A methionine on one of the target's helices lay amid a largely nonpolar patch, with a second methionine and a pair of phenylalanines nearby and lysines at the rim. The target was a DUF4154 domain-containing protein from Azospirillaceae, and the binder was a helical miniprotein of 65 residues. All structures and changes in binding described here were predicted by computation, and none was measured in the laboratory.

Target sequence: MKMTMGIALAAMVGLTGSPALADMTAKDVQVIAKTLGFTVPPLTGAVKVAVVFDPASPASQKDADDLKGILGSGLAVGAATLSPVLVPIAQLDAGLNGTGLVLVTSGLSAQQERVFAAAKAKKLISVSPDAACVRSGHCVMGIKSEPKVEIVINKSAADASSVSFAPAFRMMISEI

Starting binder sequence: NSDEEERRRNERKVEILLRRFIKEDVKSLSKEEVERFLDLLSDLFEVDEERVKEIYERLKKEAKQ

Predicted complex (target, then binder):
């Protein structure tokens, strides 16, 4: 039995790194912006968007820079114009003042609860593409636009943050 | 033709939601709020916004009660 079976099956499945959480995309931001028309009351006019990040995390810093670029000098969607405010994690309490929405960047998984506590104390919607954030109740809204748009609301997190949504919106989304 | 079947399935989902929307919510909403609802529904179900509007207008006409 001297067979050299050189044919290795390329049954290699590249499923490693599948939990790599993609940064929030331009499409994610557009969908989030559209949902603000469905809060009670709706967010309208000039809305400052707190982009919370950890400068000690290169991934978090890059995500924040990308979101600043996506929002630009103001992104007009529906009745709102969204303008970014970069908020380093060390400056949460002051940095959230005057903002209407919190985007939780990648690289903050260990600090999501701290960000949530600050956001809910100011009655702000906290949003992340990280499904674990919304499932653990540390984000009000989880959103993914790829491959399909999915919006998940954590009801307890929304209630704790004093955030309510119009009934029409609740028909379109998953509530956990 | 599986692409056409998926499109029809998505449109049926849109139609179901729009029937509920018309029955329960639309009377309390402005035209702009309805437009935003249709736009978001288009994104969620990957149905062209014009097609969503066509379905909505047809169902509105059917809701005679």
């Amino acid at each position: 039995m001297k067979m050299t079976m050189g044919i290795a099956l390329a049954a290699m499945v590249g499923l490693t790194g599948s939990p790599a959480l993609a940064d929030m995309t331009a499409k994610d931001v557009q969908v989030i912006a559209k949902t603000l028309g469905f809060t009670v009351p709706p967010l309208t006019g000039a809305v400052k968007v707190a982009v919370v990040f950890d400068p000690a995390s290169p991934a978090s810093q890059k995500d924040a820079d990308d979101l600043k670029g996506i929002l630009g000098s103001g992104l007009a969607v529906g009745a709102a114009t969204l303008s970014p405010v970069l908020v380093p994690i060390a400056q949460l309490d002051a940095g959230l003042n005057g903002t209407g929405l919190v985007l939780v960047t990648s690289g903050l998984s260990a600090q999501q609860e701290r960000v949530f506590a600050a956001a809910k104390a100011k009655k702000l919607i906290s949003v992340s593409p990280d499904a674990a954030c919304v499932r653990s109740g540390h984000c009000v809204m989880g959103i993914k636009s790829e491959p399909k748009v999915e919006i998940v609301i954590n009801k307890s997190a929304a209630d704790a943050s004093s955030v309510s949504f119009a009934p029409a919106f609740r028909m379109m989304i998953s509530e956990i | 033709n599986s692409d056409e079947e998926e499109r029809r399935r998505n449109e049926r989902k849109v139609e179901i939601l729009l029937r509920r929307f018309i029955k329960e919510d639309v009377k309390s909403l402005s035209k702009e709020e309805v437009e935003r609802f249709l736009d978001l529904l288009s994104d969620l179900f990957e149905v062209d916004e014009e097609r969503v509007k066509e379905i909505y207008e047809r169902l509105k006409k059917e809701a005679k009660q």

In the starting model, the binder's second helix set Phe37, Leu40, Leu41 and Leu44 against that methionine, target Met172. Its first helix covered target Met171 with Leu17, Arg20 and Phe21. Binder Asp39 and Asp43 formed salt bridges with target Lys34, and binder Glu6 formed one with target Lys148. Every substitution was made in the binder, on the best design so far, which was initially the starting sequence.

The first design changed arginine 20 to alanine, phenylalanine 21 to lysine and aspartate 39 to glutamate, and predicted affinity fell. Ala20 still touched target Met171, but Lys21 retained only target Ala168. Glu39 lay against target Lys34 without the salt bridge, suggesting that keeping the charge did not preserve the geometry.

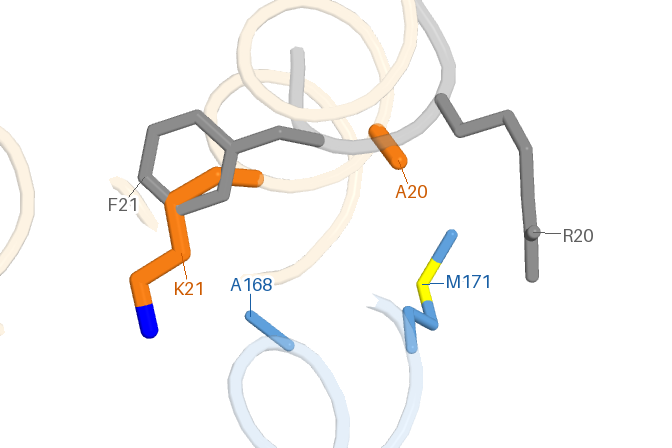
Phenylalanine 21 to lysine and arginine 20 to alanine beside target Ala168 and Met171, with old side chains gray, new ones orange and target residues blue. In every panel, a dashed line is a polar contact in that particular model; the text follows the consensus of the predictions, so the two can differ.

Substituting aspartate 25 to arginine, arginine 36 to valine and aspartate 39 to tryptophan was disfavored by the calculation. Val36 packed against target Lys34 and Phe38, but Arg25 found no lasting partner and the binder shifted. Both salt bridges to Lys34 disappeared, as did the contact of binder Leu40 with Phe38, losses that probably outweighed the new packing.

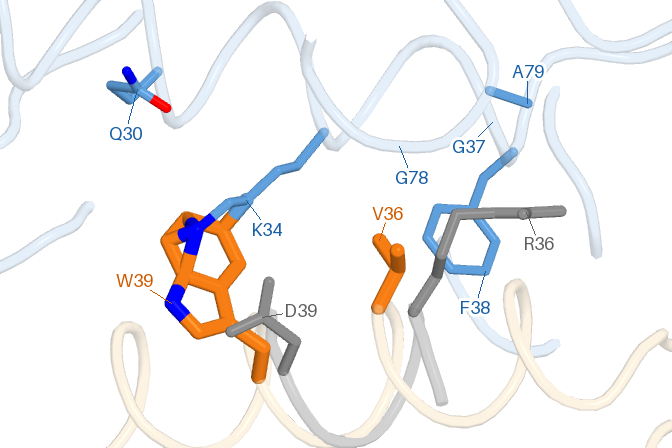
Arginine 36 to valine and aspartate 39 to tryptophan near target Lys34, Gly37 and Phe38.

Glutamate 6 to arginine was predicted to be neutral. The salt bridge with target Lys148 vanished and nothing replaced it, so this peripheral pair apparently contributed little.

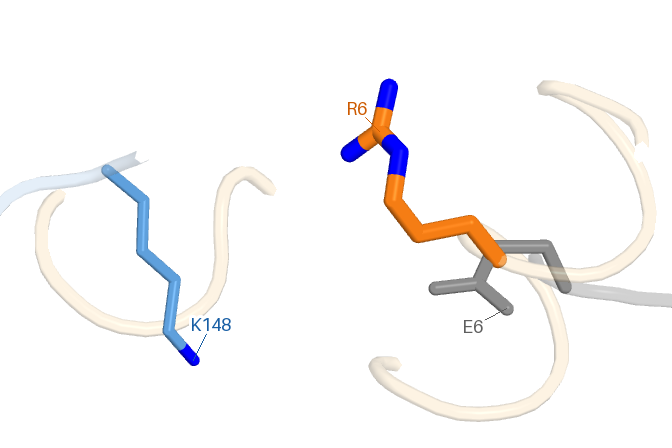
Glutamate 6 to arginine, with target Lys148.

A design combining leucine 17 to phenylalanine, phenylalanine 37 to leucine and leucine 40 to tryptophan was predicted to destabilize the complex severely. Originally, Leu17 had touched target Met171, while Phe37 and Leu40 shared target Phe38 and Met172. The variant could not be placed reliably, leaving a mismatch in side-chain size as a plausible but untested explanation.

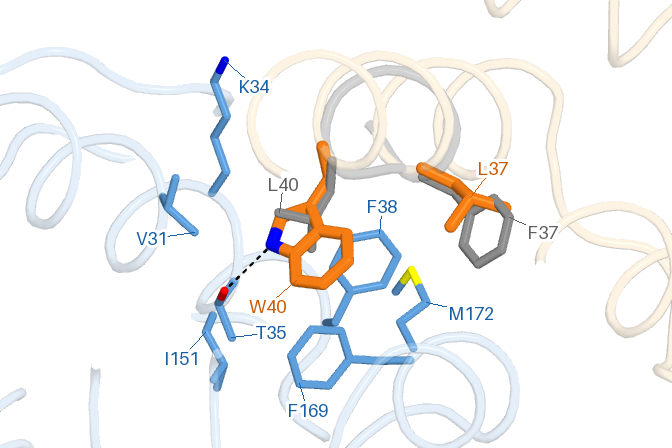
Leucine 40 to tryptophan and phenylalanine 37 to leucine near target Phe38, Phe169 and Met172.

Phenylalanine 21 to arginine left predicted affinity essentially unchanged. Arginine kept the contact with target Ala168 and gave up Met171, while binder Asp43 gained target Val31. An aromatic ring therefore seemed dispensable here.

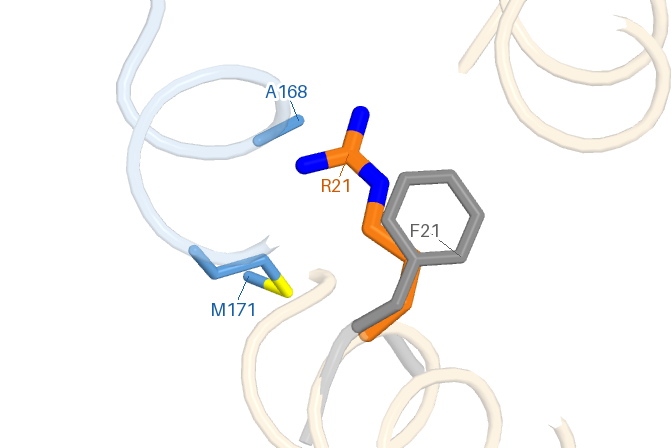
Phenylalanine 21 to arginine beside target Ala168 and Met171.

Changing aspartate 25 to arginine, arginine 36 to histidine and leucine 40 to methionine also made no appreciable difference to the score. Arg25 reached target Pro167, and His36 hydrogen-bonded to the backbone of target Lys34. Met40, flexible and nonpolar, retained target Phe38 and Met172 and exchanged Phe169 for Lys34 and Thr35, while binder Phe37 lost Phe38. Gains and losses may have cancelled.

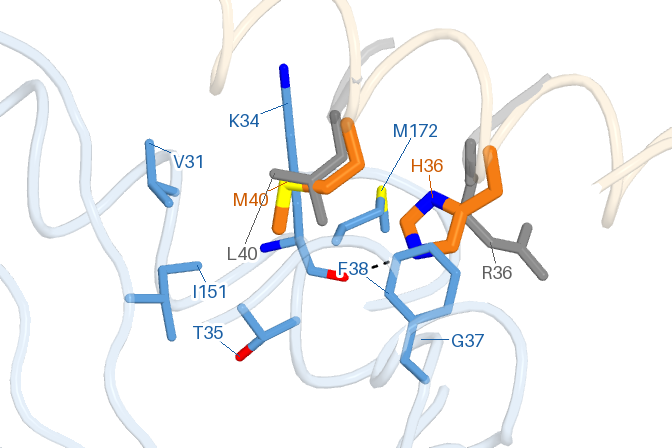
Leucine 40 to methionine and arginine 36 to histidine near target Lys34, Thr35, Phe38 and Met172.

The design with arginine 36 to leucine, leucine 40 to lysine and leucine 44 to aspartate was inferior by the score. The binder moved, and Leu36 met target Lys34 and Met172. Lys40 lost target Phe38 and Phe169, and Asp44 only grazed target Lys148, whereas Leu44 had covered Val149, Ile151 and Met172. Charged groups were probably ill suited to this nonpolar surface.

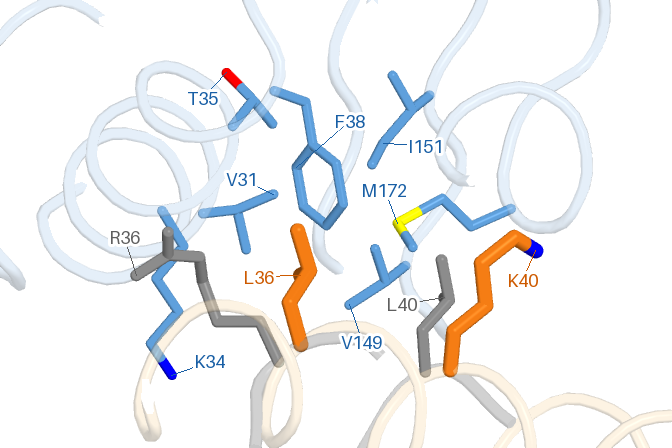
Leucine 40 to lysine and arginine 36 to leucine near target Lys34, Phe38 and Met172, with the old binder laid onto the new pose.

Predicted affinity fell steeply with arginine 20 to leucine, leucine 41 to lysine and glutamate 46 to alanine. No dependable binding geometry emerged. Glu46 had scarcely reached the target and Arg20 had rested on target Met171, but the likeliest cause was the charge replacing Leu41, a partner of target Met172.

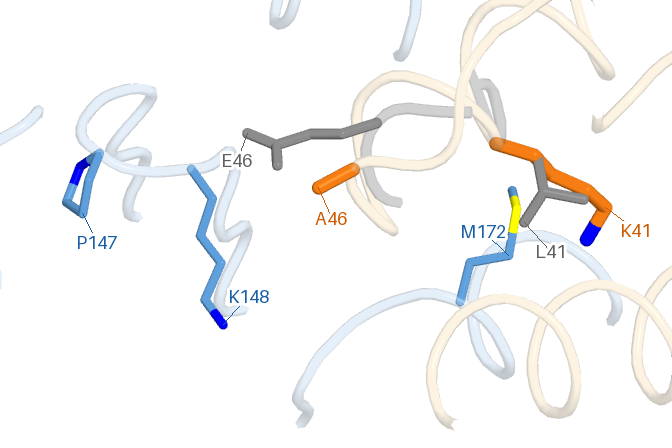
Leucine 41 to lysine and glutamate 46 to alanine, with target Pro147, Lys148 and Met172.

Arginine 20 to alanine, phenylalanine 37 to alanine and aspartate 39 to glutamine were together strongly disfavored by the calculation. The binder's position became uncertain. The substitutions removed a ring that had spanned target Phe38, Ala168, Met171 and Met172, along with a charge paired with target Lys34, and either loss could have mattered.

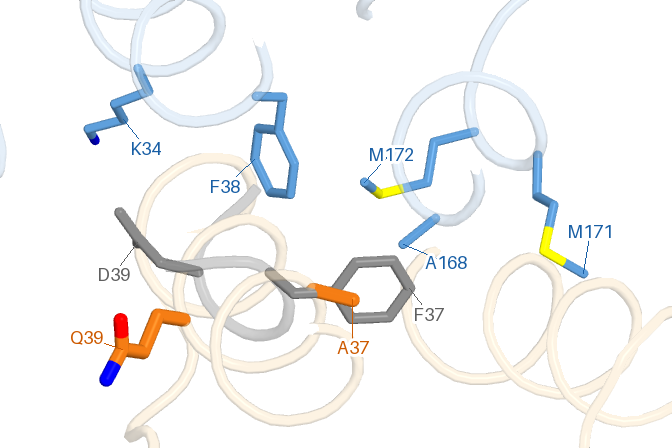
Phenylalanine 37 to alanine and aspartate 39 to glutamine near target Lys34, Phe38, Met171 and Met172.

The combination of aspartate 39 to glutamine, leucine 41 to tryptophan and leucine 44 to valine was predicted to be deleterious. Trp41 added target Met171 to its contact with Met172. However, the shorter Val44 kept target Val149 without reaching Ile151 or Met172, and the uncharged Gln39 lost the salt bridge to target Lys34.

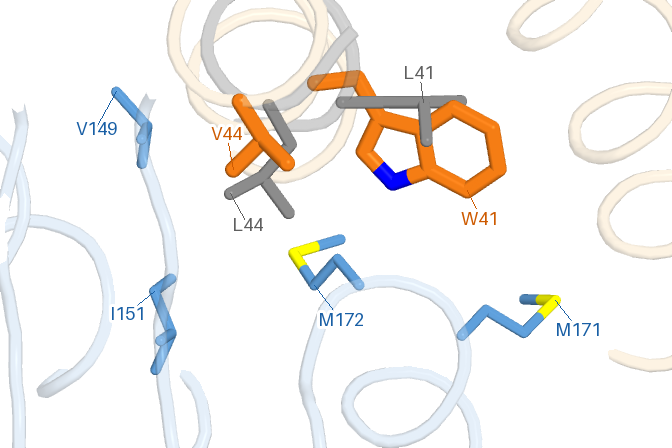
Leucine 44 to valine and leucine 41 to tryptophan near target Val149, Ile151, Met171 and Met172.

Leucine 40 to asparagine, on its own, caused a large fall in predicted affinity. The packing against target Phe38, Phe169 and Met172 gave way to an unreliable model. Because asparagine is close to leucine in size, its polarity was the probable cause, as an amide would shed water here with little prospect of new hydrogen bonds.

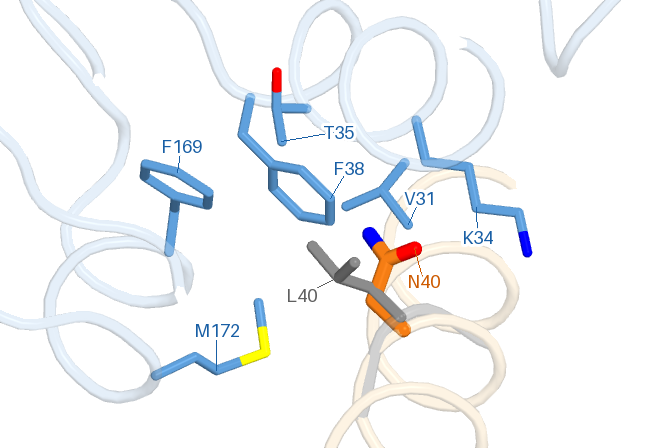
Leucine 40 to asparagine near target Phe38, Phe169 and Met172, with the variant laid onto the earlier pose.

With phenylalanine 21 to tyrosine, leucine 40 to valine and aspartate 43 to lysine, the design was far inferior by the score. It adopted no convincing pose. Valine may have been too short to replace Leu40, and Lys43 put a positive charge where aspartate had paired with target Lys34.

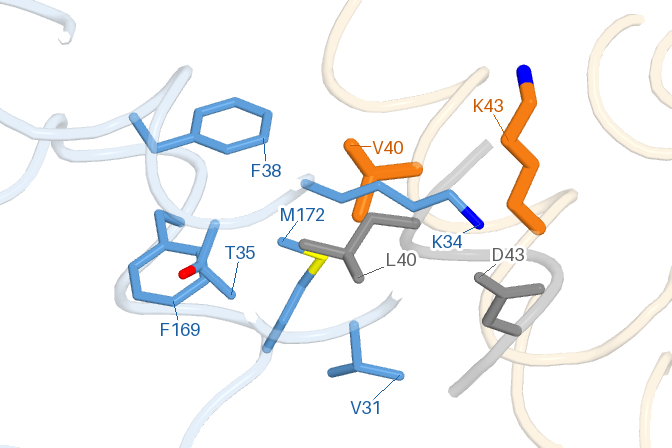
Leucine 40 to valine and aspartate 43 to lysine near target Lys34, Phe38 and Met172.

Aspartate 39 to glutamine, leucine 40 to phenylalanine and leucine 41 to phenylalanine were jointly predicted to destabilize the complex greatly. The model offered no trustworthy contacts. Adjacent rings might have crowded target Met172, although the acid facing target Lys34 was also gone.

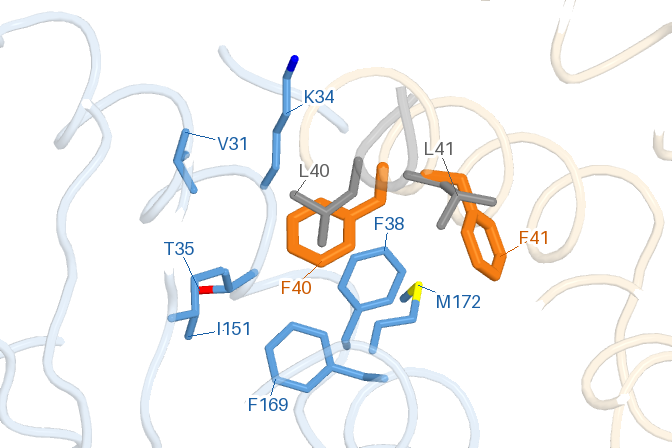
Leucine 40 to phenylalanine and leucine 41 to phenylalanine near target Phe38, Phe169 and Met172.

Leucine 41 to arginine alone was predicted to be highly deleterious. Leucine had touched only target Met172, yet the variant could not be positioned with confidence. As with lysine earlier, a charge seemed poorly tolerated here, whether against the target or within the binder's own fold.

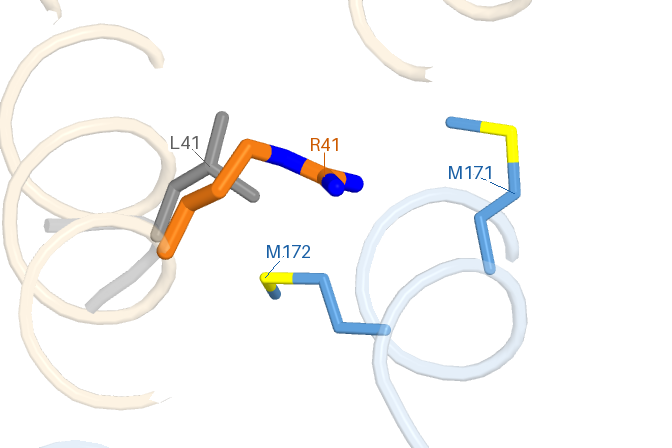
Leucine 41 to arginine beside target Met171 and Met172.

Serine 2 to proline, lysine 13 to arginine and valine 34 to isoleucine were together favored by the calculation. Binder positions 2 and 34 had no persistent target contact before or after, and Arg13 approached the similarly charged target Lys148, so the contacts did not explain the gain. All three substitutions were carried forward in the best design so far.

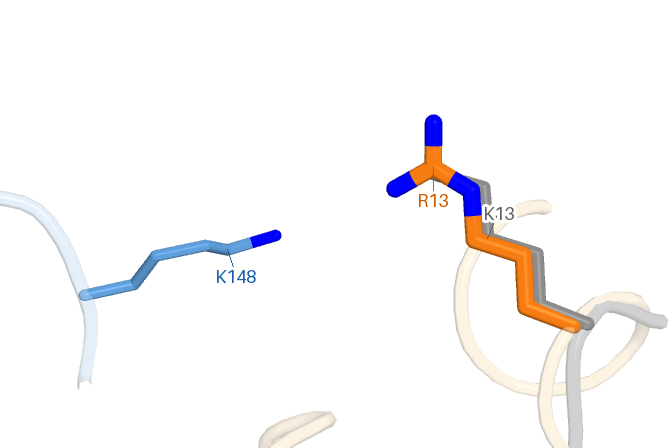
Lysine 13 to arginine, with target Lys148.

On that background, aspartate 25 to tyrosine produced a large rise in predicted affinity. Aspartate had packed only against target Ala168, whereas tyrosine covered Pro167, Ala168 and Met171. Binder Arg36 also settled against target Gly37 and Phe38, and binder Asp43 packed against target Lys34. A broad ring probably suited this nonpolar edge better than the acid or the arginine tried earlier, and Tyr25 was retained.

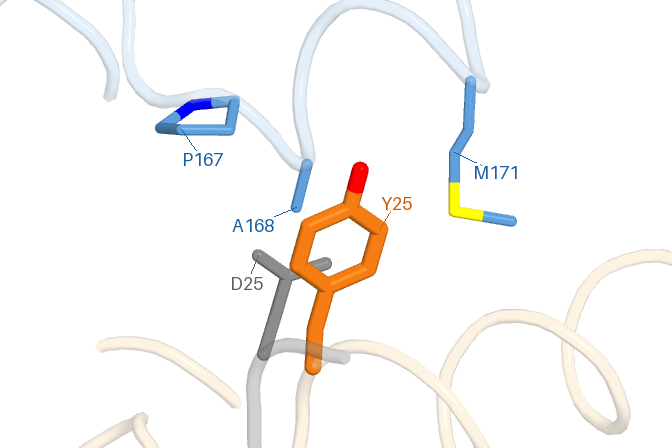
Aspartate 25 to tyrosine beside target Pro167, Ala168 and Met171.

Phenylalanine 37 to leucine, leucine 40 to phenylalanine and leucine 44 to arginine were, in combination, strongly disfavored by the calculation. Phe40 added target Thr35 and Ile151 to its partners, but Leu37 lost target Met171. Arg44 replaced leucine's nonpolar packing with hydrogen bonds to the backbone of target Val149 and Met172. The new contacts evidently did not compensate, though no single substitution could be blamed.

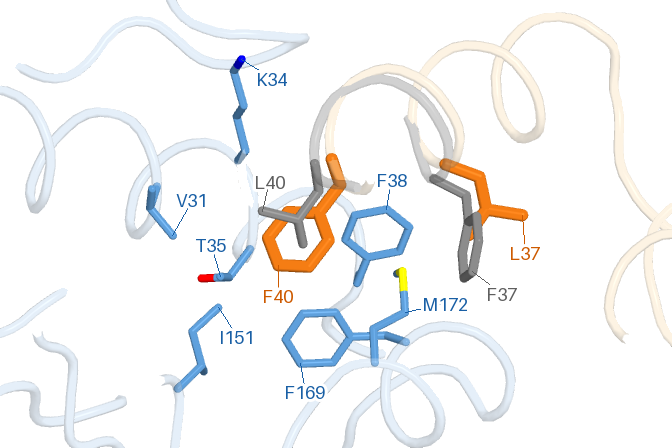
Leucine 40 to phenylalanine and phenylalanine 37 to leucine near target Phe38, Ile151, Met171 and Met172.

The best design overall carried serine 2 to proline, lysine 13 to arginine, valine 34 to isoleucine and aspartate 25 to tyrosine. It was far superior to the start by the score, and its interface was modelled with confidence.

Final binder sequence: NPDEEERRRNERRVEILLRRFIKEYVKSLSKEEIERFLDLLSDLFEVDEERVKEIYERLKKEAKQ

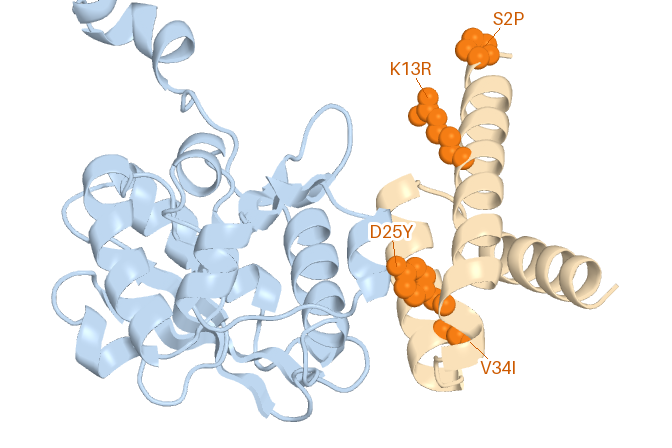
The whole final complex, with the target pale blue, the binder pale orange and side chains that differ from the start as orange spheres.

The predictions favored a binder that enclosed target Met172 with nonpolar side chains and extended that cover to Pro167, Ala168 and Met171 with a tyrosine at binder position 25. Leucine was preferred at binder positions 40 and 41, where asparagine and arginine, respectively, were each enough to cause a large predicted loss; methionine at 40 was tolerated in one combination. On the weaker evidence of combined substitutions, the calculation also favored keeping binder Phe37 across target Phe38 and both methionines, Leu44 against target Val149 and Ile151, and Asp39 and Asp43 beside target Lys34. Binder positions 6 and 21 were more permissive, each accepting arginine. The changes to avoid, by these predictions, were polar or charged groups in the nonpolar center and, less certainly, marked changes of side-chain size there or removal of the acids facing target Lys34.